# Interface mutations in a minibinder against a Bacteroidales pyridoxamine 5'-phosphate oxidase domain protein

The starting design is a 94-residue minibinder that rests two helices and its C-terminal tail against the target, a pyridoxamine 5'-phosphate oxidase N-terminal domain-containing protein from Bacteroidales. Every structure and binding outcome described here comes from computation, not from experiment.

Target sequence: MIRKGGTLLDACEVITVASVDGKGYPRPVPVVKLAAEGCGQIWFATGAGSRKTAQFRANPKAGVSFFAGQDSVVLTGFIEEVPDPARRAFWQDWMLEHFPLGADDPEYCLLKFTAQCGTFWIGGEFVTYDL

Starting design: SEAKKQALIKLAKEFLKEAKGISPSIRRMVQAYIKRAEAGKLTAQLTYNNFKYALGYAGRVHADDKELTAIAEKYLKKAMKVMGIEKDDDDGPV

Folding the sequences together gives this model.
């Protein structure tokens, strides 16, 4: 159930995002979710110089997972960098501890994940969808 | 710890003195996080993360300047030593 997956995601502050490294290994990293549209599009901020940014620039294929209790969602899809002015609209002041120049900080990079396939384990139901 | 944070602040100030030719945006990045760290708004880990980002950005902006890139690399190694890190594989949640 896609809507139930979006409700679960809304309850998650931190999600796991996986990039593909230069050797082909998946690299799962926790990230702070900034925003989501259901479970189909997810935005998070990171540094332009971070390992995840470098890996997504080389290979945009990505995985996302999140859970609460026994409920979980696994998504596969792709990452793209969000250009201005949309990037600036996602700025939140708590991020000053990571990007001291605010929305103008050259390290402030906004990434958008777009899901292509999702596996949902929610309320004892187990379903896979092409999204 | 406070001791690690104070050591990182000192390194950042030394970097600003040594790296005279860095871009104004990098100078502002370093000065801004020093100010936040001194005001008690950053942990030692966040102070390190800010310095790492600023030094990485300096290396990219000044990629054709071997002196400035060497300075940026030197200060990253010094900051890693303060934190007790031999290899920086850390890729935090931001």
């Amino acid at each position: 159930m896609i809507r139930k997956g979006g409700t679960l995601l809304d309850a998650c502050e931190v999600i796991t995002v996986a990039s593909v490294d230069g050797k082909g290994y998946p690299r799962p990293v926790p990230v702070v979710k900034l925003a989501a549209e259901g479970c189909g599009q997810i935005w998070f901020a990171t540094g332009a110089g971070s390992r995840k940014t470098a890996q997504f620039r080389a290979n945009p294929k990505a995985g996302v997972s999140f859970f609460a209790g026994q409920d979980s969602v696994v998504l596969t899809g792709f990452i793209e960098e969000v250009p201005d002015p949309a990037r600036r609209a996602f700025w939140q002041d708590w991020m000053l501890e990571h990007f001291p120049l605010g929305a103008d900080d050259p390290e402030y990079c906004l990434l958008k994940f777009t899901a292509q396939c999702g596996t949902f384990w929610i309320g004892g139901e187990f379903v896979t969808y092409d999204l | 710890s406070e001791a690690k944070k104070q050591a990182l602040i000192k390194l950042a100030k030394e970097f600003l003195k040594e790296a005279k030719g860095i871009s104004p945006s990098i100078r502002r990045m370093v000065q801004a996080y020093i100010k936040r760290a001194e005001a008690g708004k950053l942990t030692a880990q966040l102070t390190y993360n800010n310095f790492k980002y600023a030094l990485g950005y300096a290396g990219r902006v000044h990629a054709d300047d071997k002196e400035l890139t060497a300075i940026a690399e030197k200060y990253l190694k010094k900051a890693m030593k303060v934190m007790g890190i031999e290899k920086d594989d850390d890729d935090g949640p931001v």

Binder helices 2 and 3 cover the target surface formed by Leu96 to Leu101, Pro106 and Glu107, mostly through side-chain packing. The acidic tail meets a basic patch of target Arg27, Arg51 and Lys52, runs beside the target strand carrying Val31 and Val32, and ends among the target's aromatic Trp94, His98 and Phe99.

All mutations are in the binder. Each candidate is built on and compared with the current lead, initially the starting design.

## Leu42Arg/Tyr53Asn

Binder Leu42, in the loop between the contacting helices, lies against target Glu97. Tyr53, on helix 3, hydrogen-bonds to the backbone of target Gly47 and touches target Phe99 and Glu107. Replacing both is predicted to be highly damaging, and no reliable binding pose emerges. Asparagine may be too short to span the space that tyrosine fills, although the two mutations are not separated here.

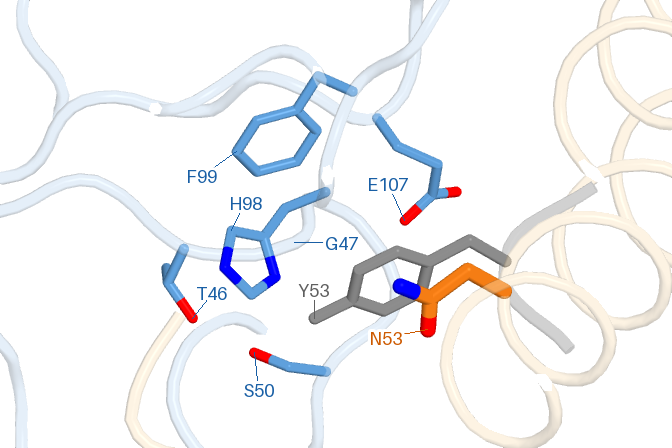
Tyr53Asn, with the old side chain in gray, the new one in orange and target residues, including Gly47, Phe99 and Glu107, in blue. Each close-up shows one of several predicted models, with close polar atoms joined by dashes; some don't hold up in repeat predictions, and the text doesn't count them.

## Arg60His

Arg60, on binder helix 3, forms a salt bridge with target Glu107. Histidine here is expected to reduce affinity sharply, and the complex cannot be modelled with confidence. Shorter and mostly uncharged at neutral pH, histidine probably cannot maintain the ion pair.

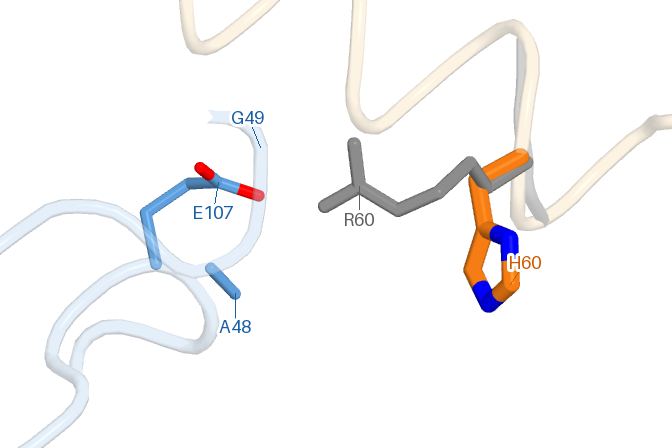
Arg60His laid onto the starting pose, near target Ala48, Gly49 and Glu107.

## Leu46Lys

This candidate places lysine on helix 3, where Leu46 rests against target Glu97. It underperforms severely in silico, leaving the binder's placement uncertain. Although lysine could in principle pair with glutamate, the position seems to depend more on leucine's nonpolar packing.

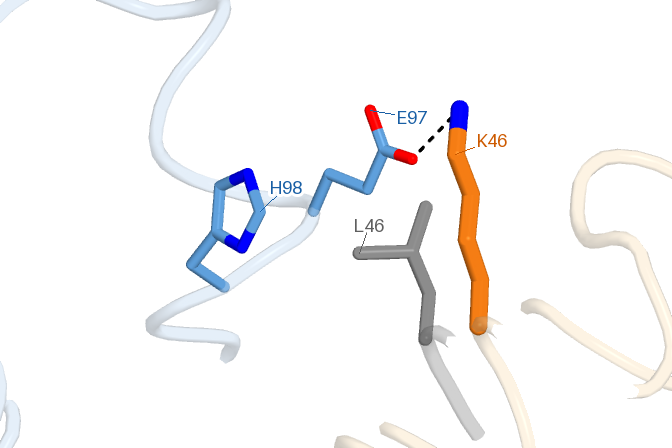
Leu46Lys beside target Glu97 and His98.

## Pro93Phe

In the binder's tail, Pro93 touches target Val31 and shares a backbone hydrogen bond with target Val32. Phenylalanine is computed to be strongly unfavorable and yields no dependable pose. Proline's ring may hold the tail in shape for pairing with the strand, whereas phenylalanine frees the backbone and adds bulk.

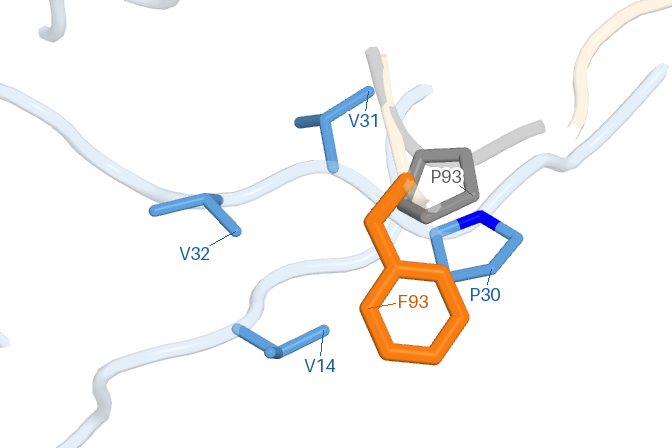
Pro93Phe with target Val14, Pro30, Val31 and Val32.

## Met29Arg/Pro93Ile

Met29, on binder helix 2, lies across target Leu101, Pro106 and Glu107, while binder Pro93 adjoins target Val31 and Val32. The double mutation is predicted to diminish binding greatly, with no well-defined complex. A charge on a largely nonpolar patch, the loss of proline's rigidity, or both could be responsible.

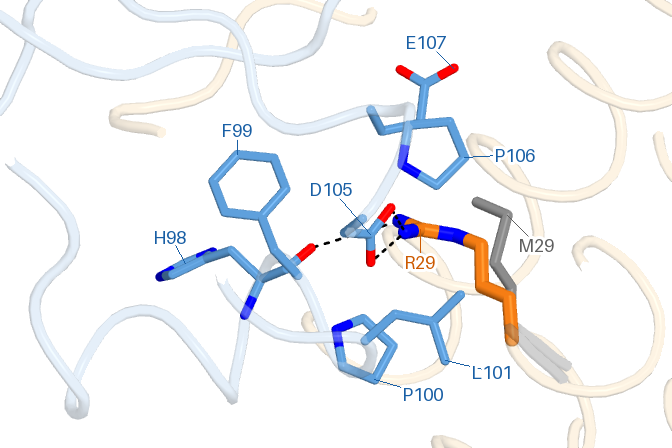
Met29Arg among target residues including Leu101, Pro106 and Glu107.

## Ser25Thr

Ser25, on binder helix 2, only grazes target Leu101. Threonine is expected to enhance affinity substantially, and this candidate becomes the current lead. Thr25 settles against target Pro106, suggesting that its extra methyl group extends the nonpolar contact. The tail also adjusts: binder Asp90 takes over the salt bridge to target Arg27 from binder Asp91, which now touches target Ser50.

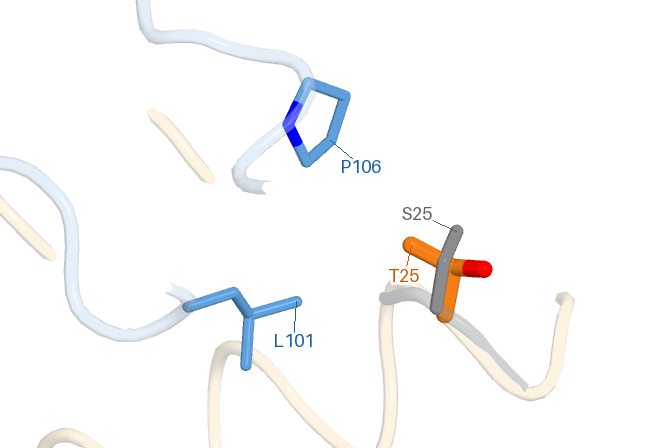
Ser25Thr next to target Leu101 and Pro106.

## Tyr33Thr/Asp90Asn

Binder Tyr33, on helix 2, leans on target Pro100, and Asp90 in the tail pairs with target Arg27. Together the mutations are predicted to be advantageous, and both are carried forward.

Thr33 keeps little contact with target Pro100, while Asn90 hydrogen-bonds to the backbone of target Gly49 and makes a backbone-to-backbone bond with target Arg51. Binder Asp89 and Asp91 gain salt bridges to target Arg27, and binder Asn50 reaches target His98. In exchange, binder Tyr53 and Asp91 leave target Ser50, and the backbone of binder Asp89 releases target Arg51. A better-seated tail is a plausible explanation, but neither mutation can be credited alone.

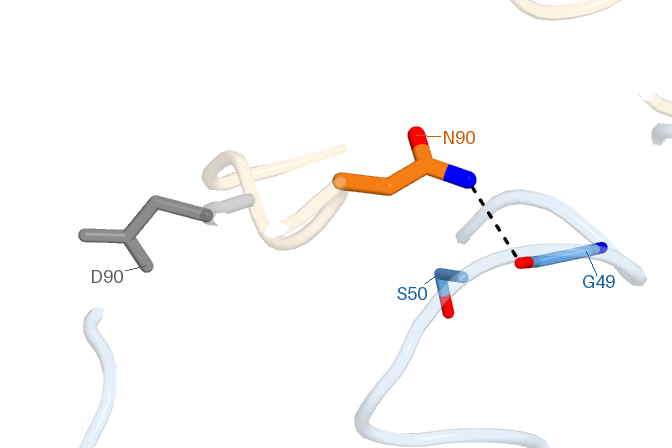
Asp90Asn near target Gly49 and Ser50, with the old binder laid onto the new pose.

## Leu42Asn

Here asparagine replaces the loop leucine that contacts target Glu97. The mutation is predicted to be tolerated, with no real gain, so the current lead stands. Asn42 preserves that contact; binder Arg36 picks up target Pro100, and binder Asn50 loses target His98. Position 42 apparently does not require a hydrophobic side chain.

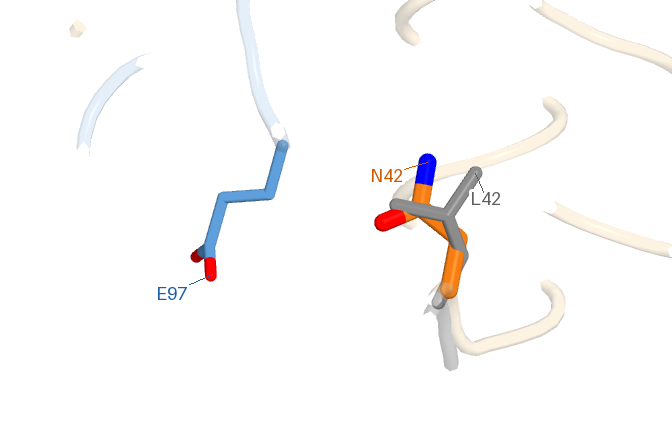
Leu42Asn beside target Glu97.

## Tyr57Arg/Arg60Lys

On binder helix 3, Tyr57 covers target Pro106 and Glu107, and Arg60 pairs with the same glutamate. This candidate is computed to be much less favorable than the current lead and has no trustworthy pose. Positive charge near target Glu107 seems insufficient by itself; the aromatic ring, arginine's reach and hydrogen-bonding geometry, or both may matter.

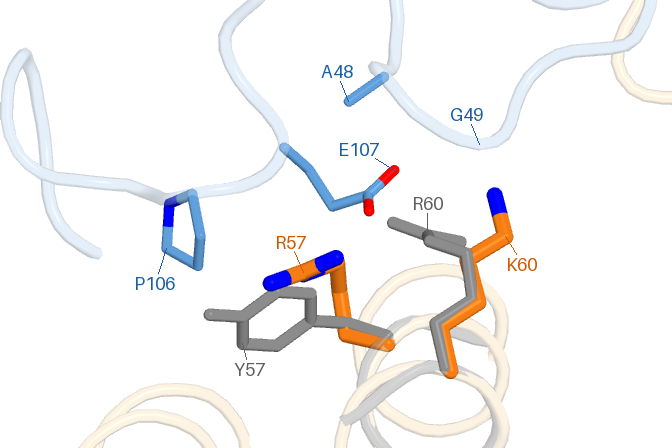
Tyr57Arg/Arg60Lys laid onto the earlier design's pose, with target Ala48, Gly49, Pro106 and Glu107.

## Asp89Asn

Asp89 in the binder's tail forms a salt bridge with target Arg27. Its neutral counterpart is expected to reduce affinity and is not kept. Asn89 hydrogen-bonds to target Arg51 instead, and binder Asn90 touches target Ser50. Binder Asp91 loses its packing and backbone hydrogen bond with target Lys52, and binder Tyr53 parts from target Phe99. The cost may lie in these secondary losses as much as in the missing charge.

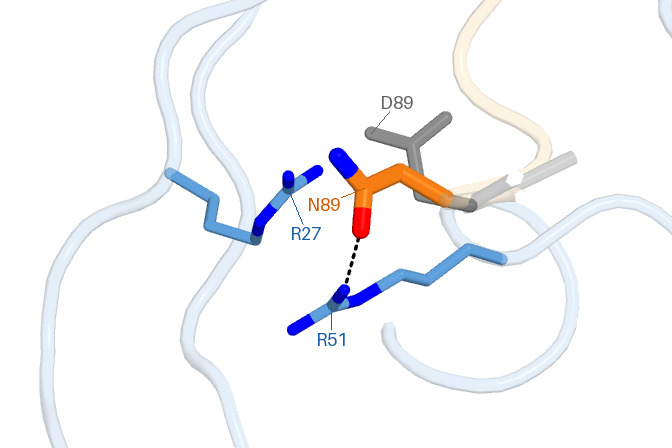
Asp89Asn with target Arg27 and Arg51.

## Leu42Ile/Asp91Leu

Binder Leu42 touches target Glu97. Asp91, in the tail, forms salt bridges with target Arg27 and Lys52, hydrogen-bonds to the latter's backbone and contacts target Val29 and Arg51. The candidate underperforms the current lead in silico.

Ile42 retains its partner, but Leu91 makes no consistent target contact. Binder Asn50, Tyr53 and Tyr57 also shed some packing, although binder Asp89 gains a salt bridge to target Arg51. Removing a carboxylate from the basic patch is the likelier cause, though Asp91Leu is not tested alone.

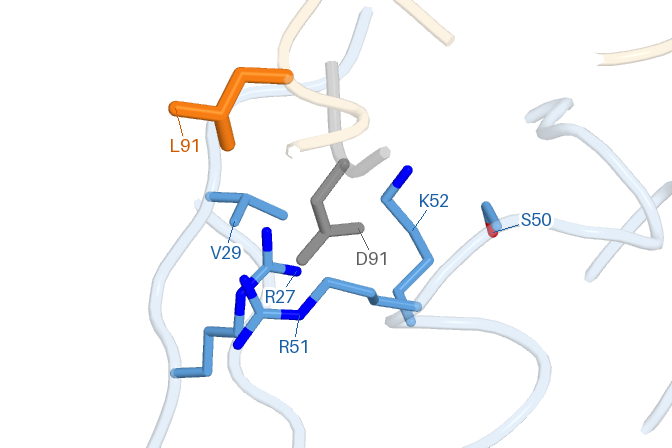
Asp91Leu among target Arg27, Val29, Ser50, Arg51 and Lys52.

## Thr25Glu

Thr25, on binder helix 2, sits against target Pro106. Glutamate leaves predicted binding essentially unchanged, and threonine stays. Glu25 touches the same proline, presumably through its methylene groups. The position may therefore need only more carbon surface than serine offers, rather than threonine's particular shape.

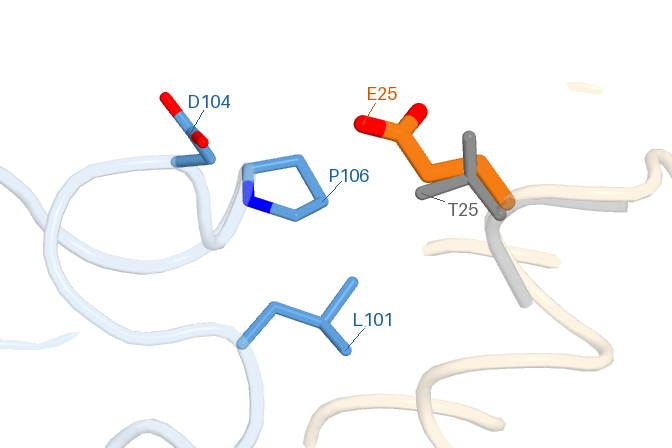
Thr25Glu near target Leu101, Asp104 and Pro106.

## Arg28Trp/Asn50His

Binder Arg28, on helix 2, lies along target Leu101. Asn50, on helix 3, hydrogen-bonds to the backbone of target Glu97 and touches target His98. Mutating both is predicted to be very damaging, and no convincing bound arrangement results. Histidine may disturb the backbone bond, or tryptophan may crowd the interface; this candidate cannot distinguish the two.

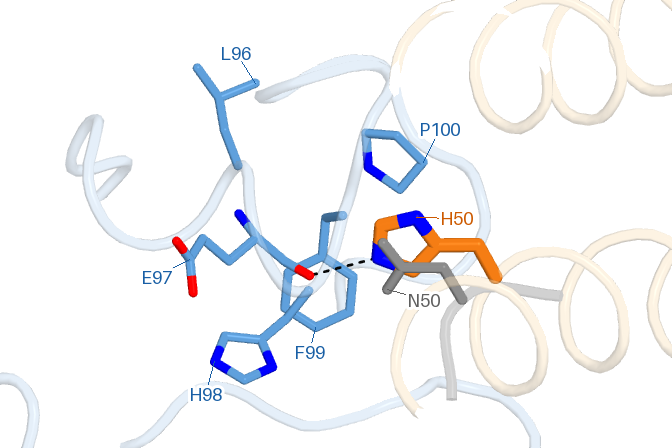
Asn50His beside target residues Leu96 to Pro100.

## Tyr53Arg

Tyr53, on binder helix 3, bonds to the backbone of target Gly47 and contacts target Phe99 and Glu107. Arginine is predicted to boost binding and joins the current lead. Arg53 keeps the contacts with target Phe99 and Glu107 but hydrogen-bonds to the backbone of target His98 instead. Unlike the asparagine tried earlier, it is probably long enough to replace the ring's packing, and its charge may suit the nearby glutamate, although no salt bridge is modelled.

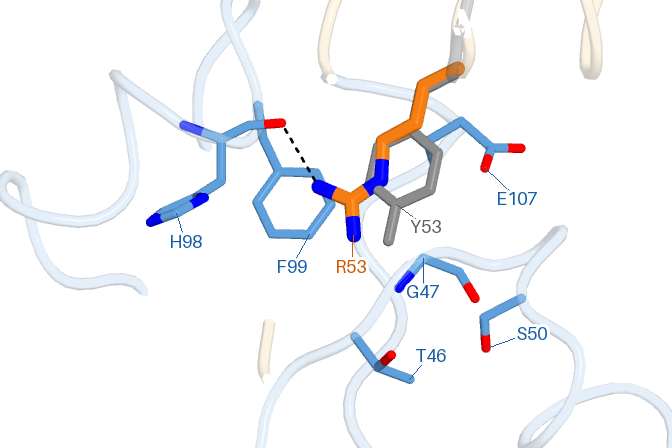
Tyr53Arg among target residues including Gly47, His98, Phe99 and Glu107.

## Met29Leu/Leu46Asn

Binder Met29, on helix 2, now touches target Leu101 and Pro106, and Leu46, on helix 3, meets target Glu97. The pair is computed to be unfavorable and is set aside. Leu29 keeps methionine's partners, whereas Asn46 scarcely reaches the glutamate, and binder Asn50 shifts its packing from target His98 to Pro100. Weaker packing at position 46 would agree with the Leu46Lys result, but Leu29 may also contribute.

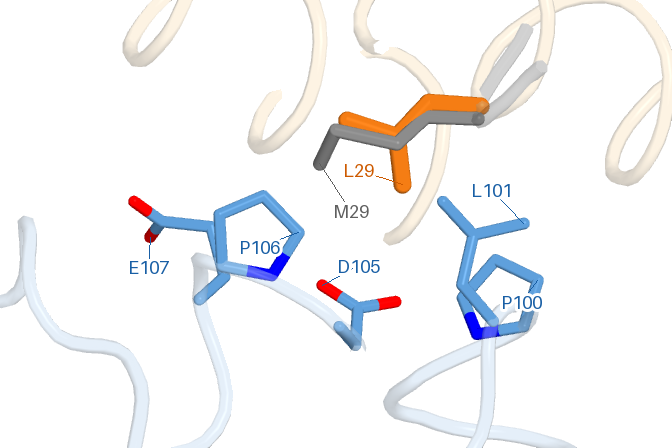
Met29Leu with target Pro100, Leu101, Asp105, Pro106 and Glu107.

## Val94His

The binder's terminal Val94 nestles among target Val32, Trp94, His98 and Phe99. With histidine there, affinity is expected to fall, so valine remains. His94 gains a hydrogen bond to target His98 but loses contact with target Phe99. This largely hydrophobic pocket seems to prefer a compact nonpolar group.

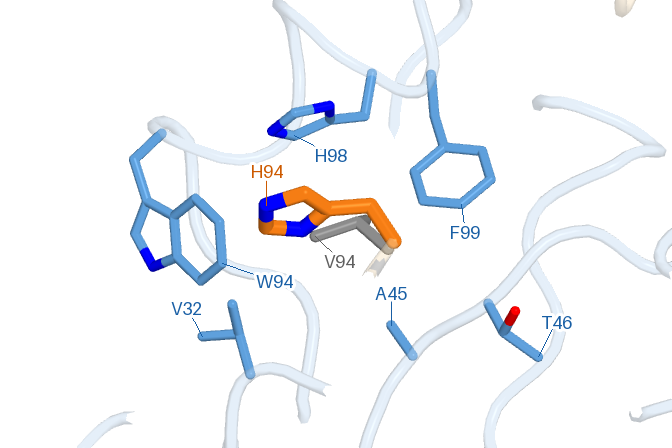
Val94His among target residues including Val32, Trp94, His98 and Phe99.

## Asp89Asn with Arg53 present

Binder Asp89 still pairs with target Arg27, and the same tail mutation is now made on the current lead carrying Arg53. It is computed to be about neutral and is not adopted. Asn89 only brushes target Arg27 and Arg51, and the secondary losses seen earlier do not recur. This suggests that the salt bridge is dispensable when the other contacts hold.

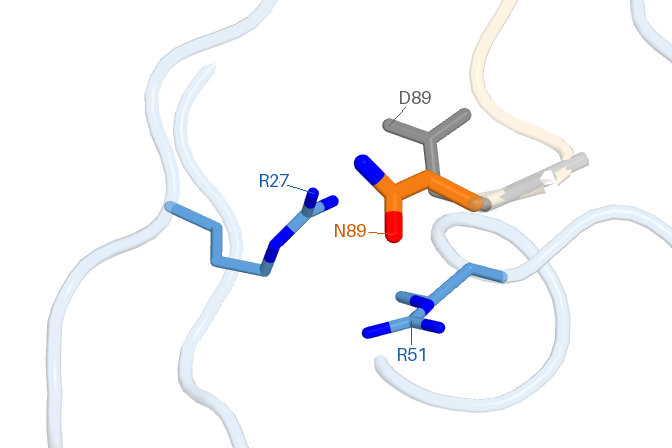
Asp89Asn beside target Arg27 and Arg51.

## The overall best design: Ser25Thr/Tyr33Thr/Tyr53Arg/Asp90Asn

The design with these four mutations far outperforms the start in silico, and its interface is predicted with confidence.

Final sequence: SEAKKQALIKLAKEFLKEAKGISPTIRRMVQATIKRAEAGKLTAQLTYNNFKRALGYAGRVHADDKELTAIAEKYLKKAMKVMGIEKDDNDGPV

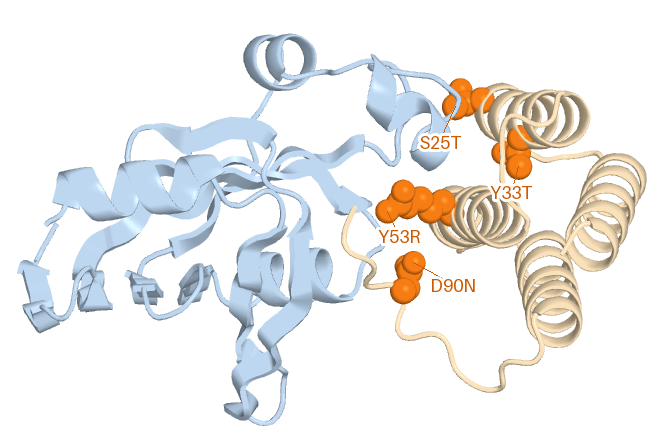
The whole final complex, with the target in pale blue, the binder in pale orange and the side chains that differ from the start as orange spheres.

## What the predictions favor

On binder helix 2, the predictions favor carbon-rich contact with target Leu101 and Pro106. Threonine or glutamate serves better than serine at position 25. Arg28 and Met29 cover the same patch, though their replacements are tested only in pairs. Binder loop position 42 is more permissive, accepting leucine or asparagine.

On helix 3, the favored set is a nonpolar Leu46 against target Glu97, Asn50 and a long Arg53 bonding to the target backbone, an aromatic Tyr57 over target Pro106, and Arg60 paired with target Glu107. In the tail, it is Asn90 bonding to the target backbone, an acidic Asp91 between target Arg27 and Lys52, a rigid Pro93 beside the target strand and a compact Val94 in the aromatic pocket. The value of a negative charge at binder position 89 depends on the background.

The clearest things to avoid, each predicted to diminish binding on its own, are lysine at binder position 46, histidine at 60 or 94, and phenylalanine at 93. Paired mutations also caution against a short side chain at 53 and a hydrophobic one at 91.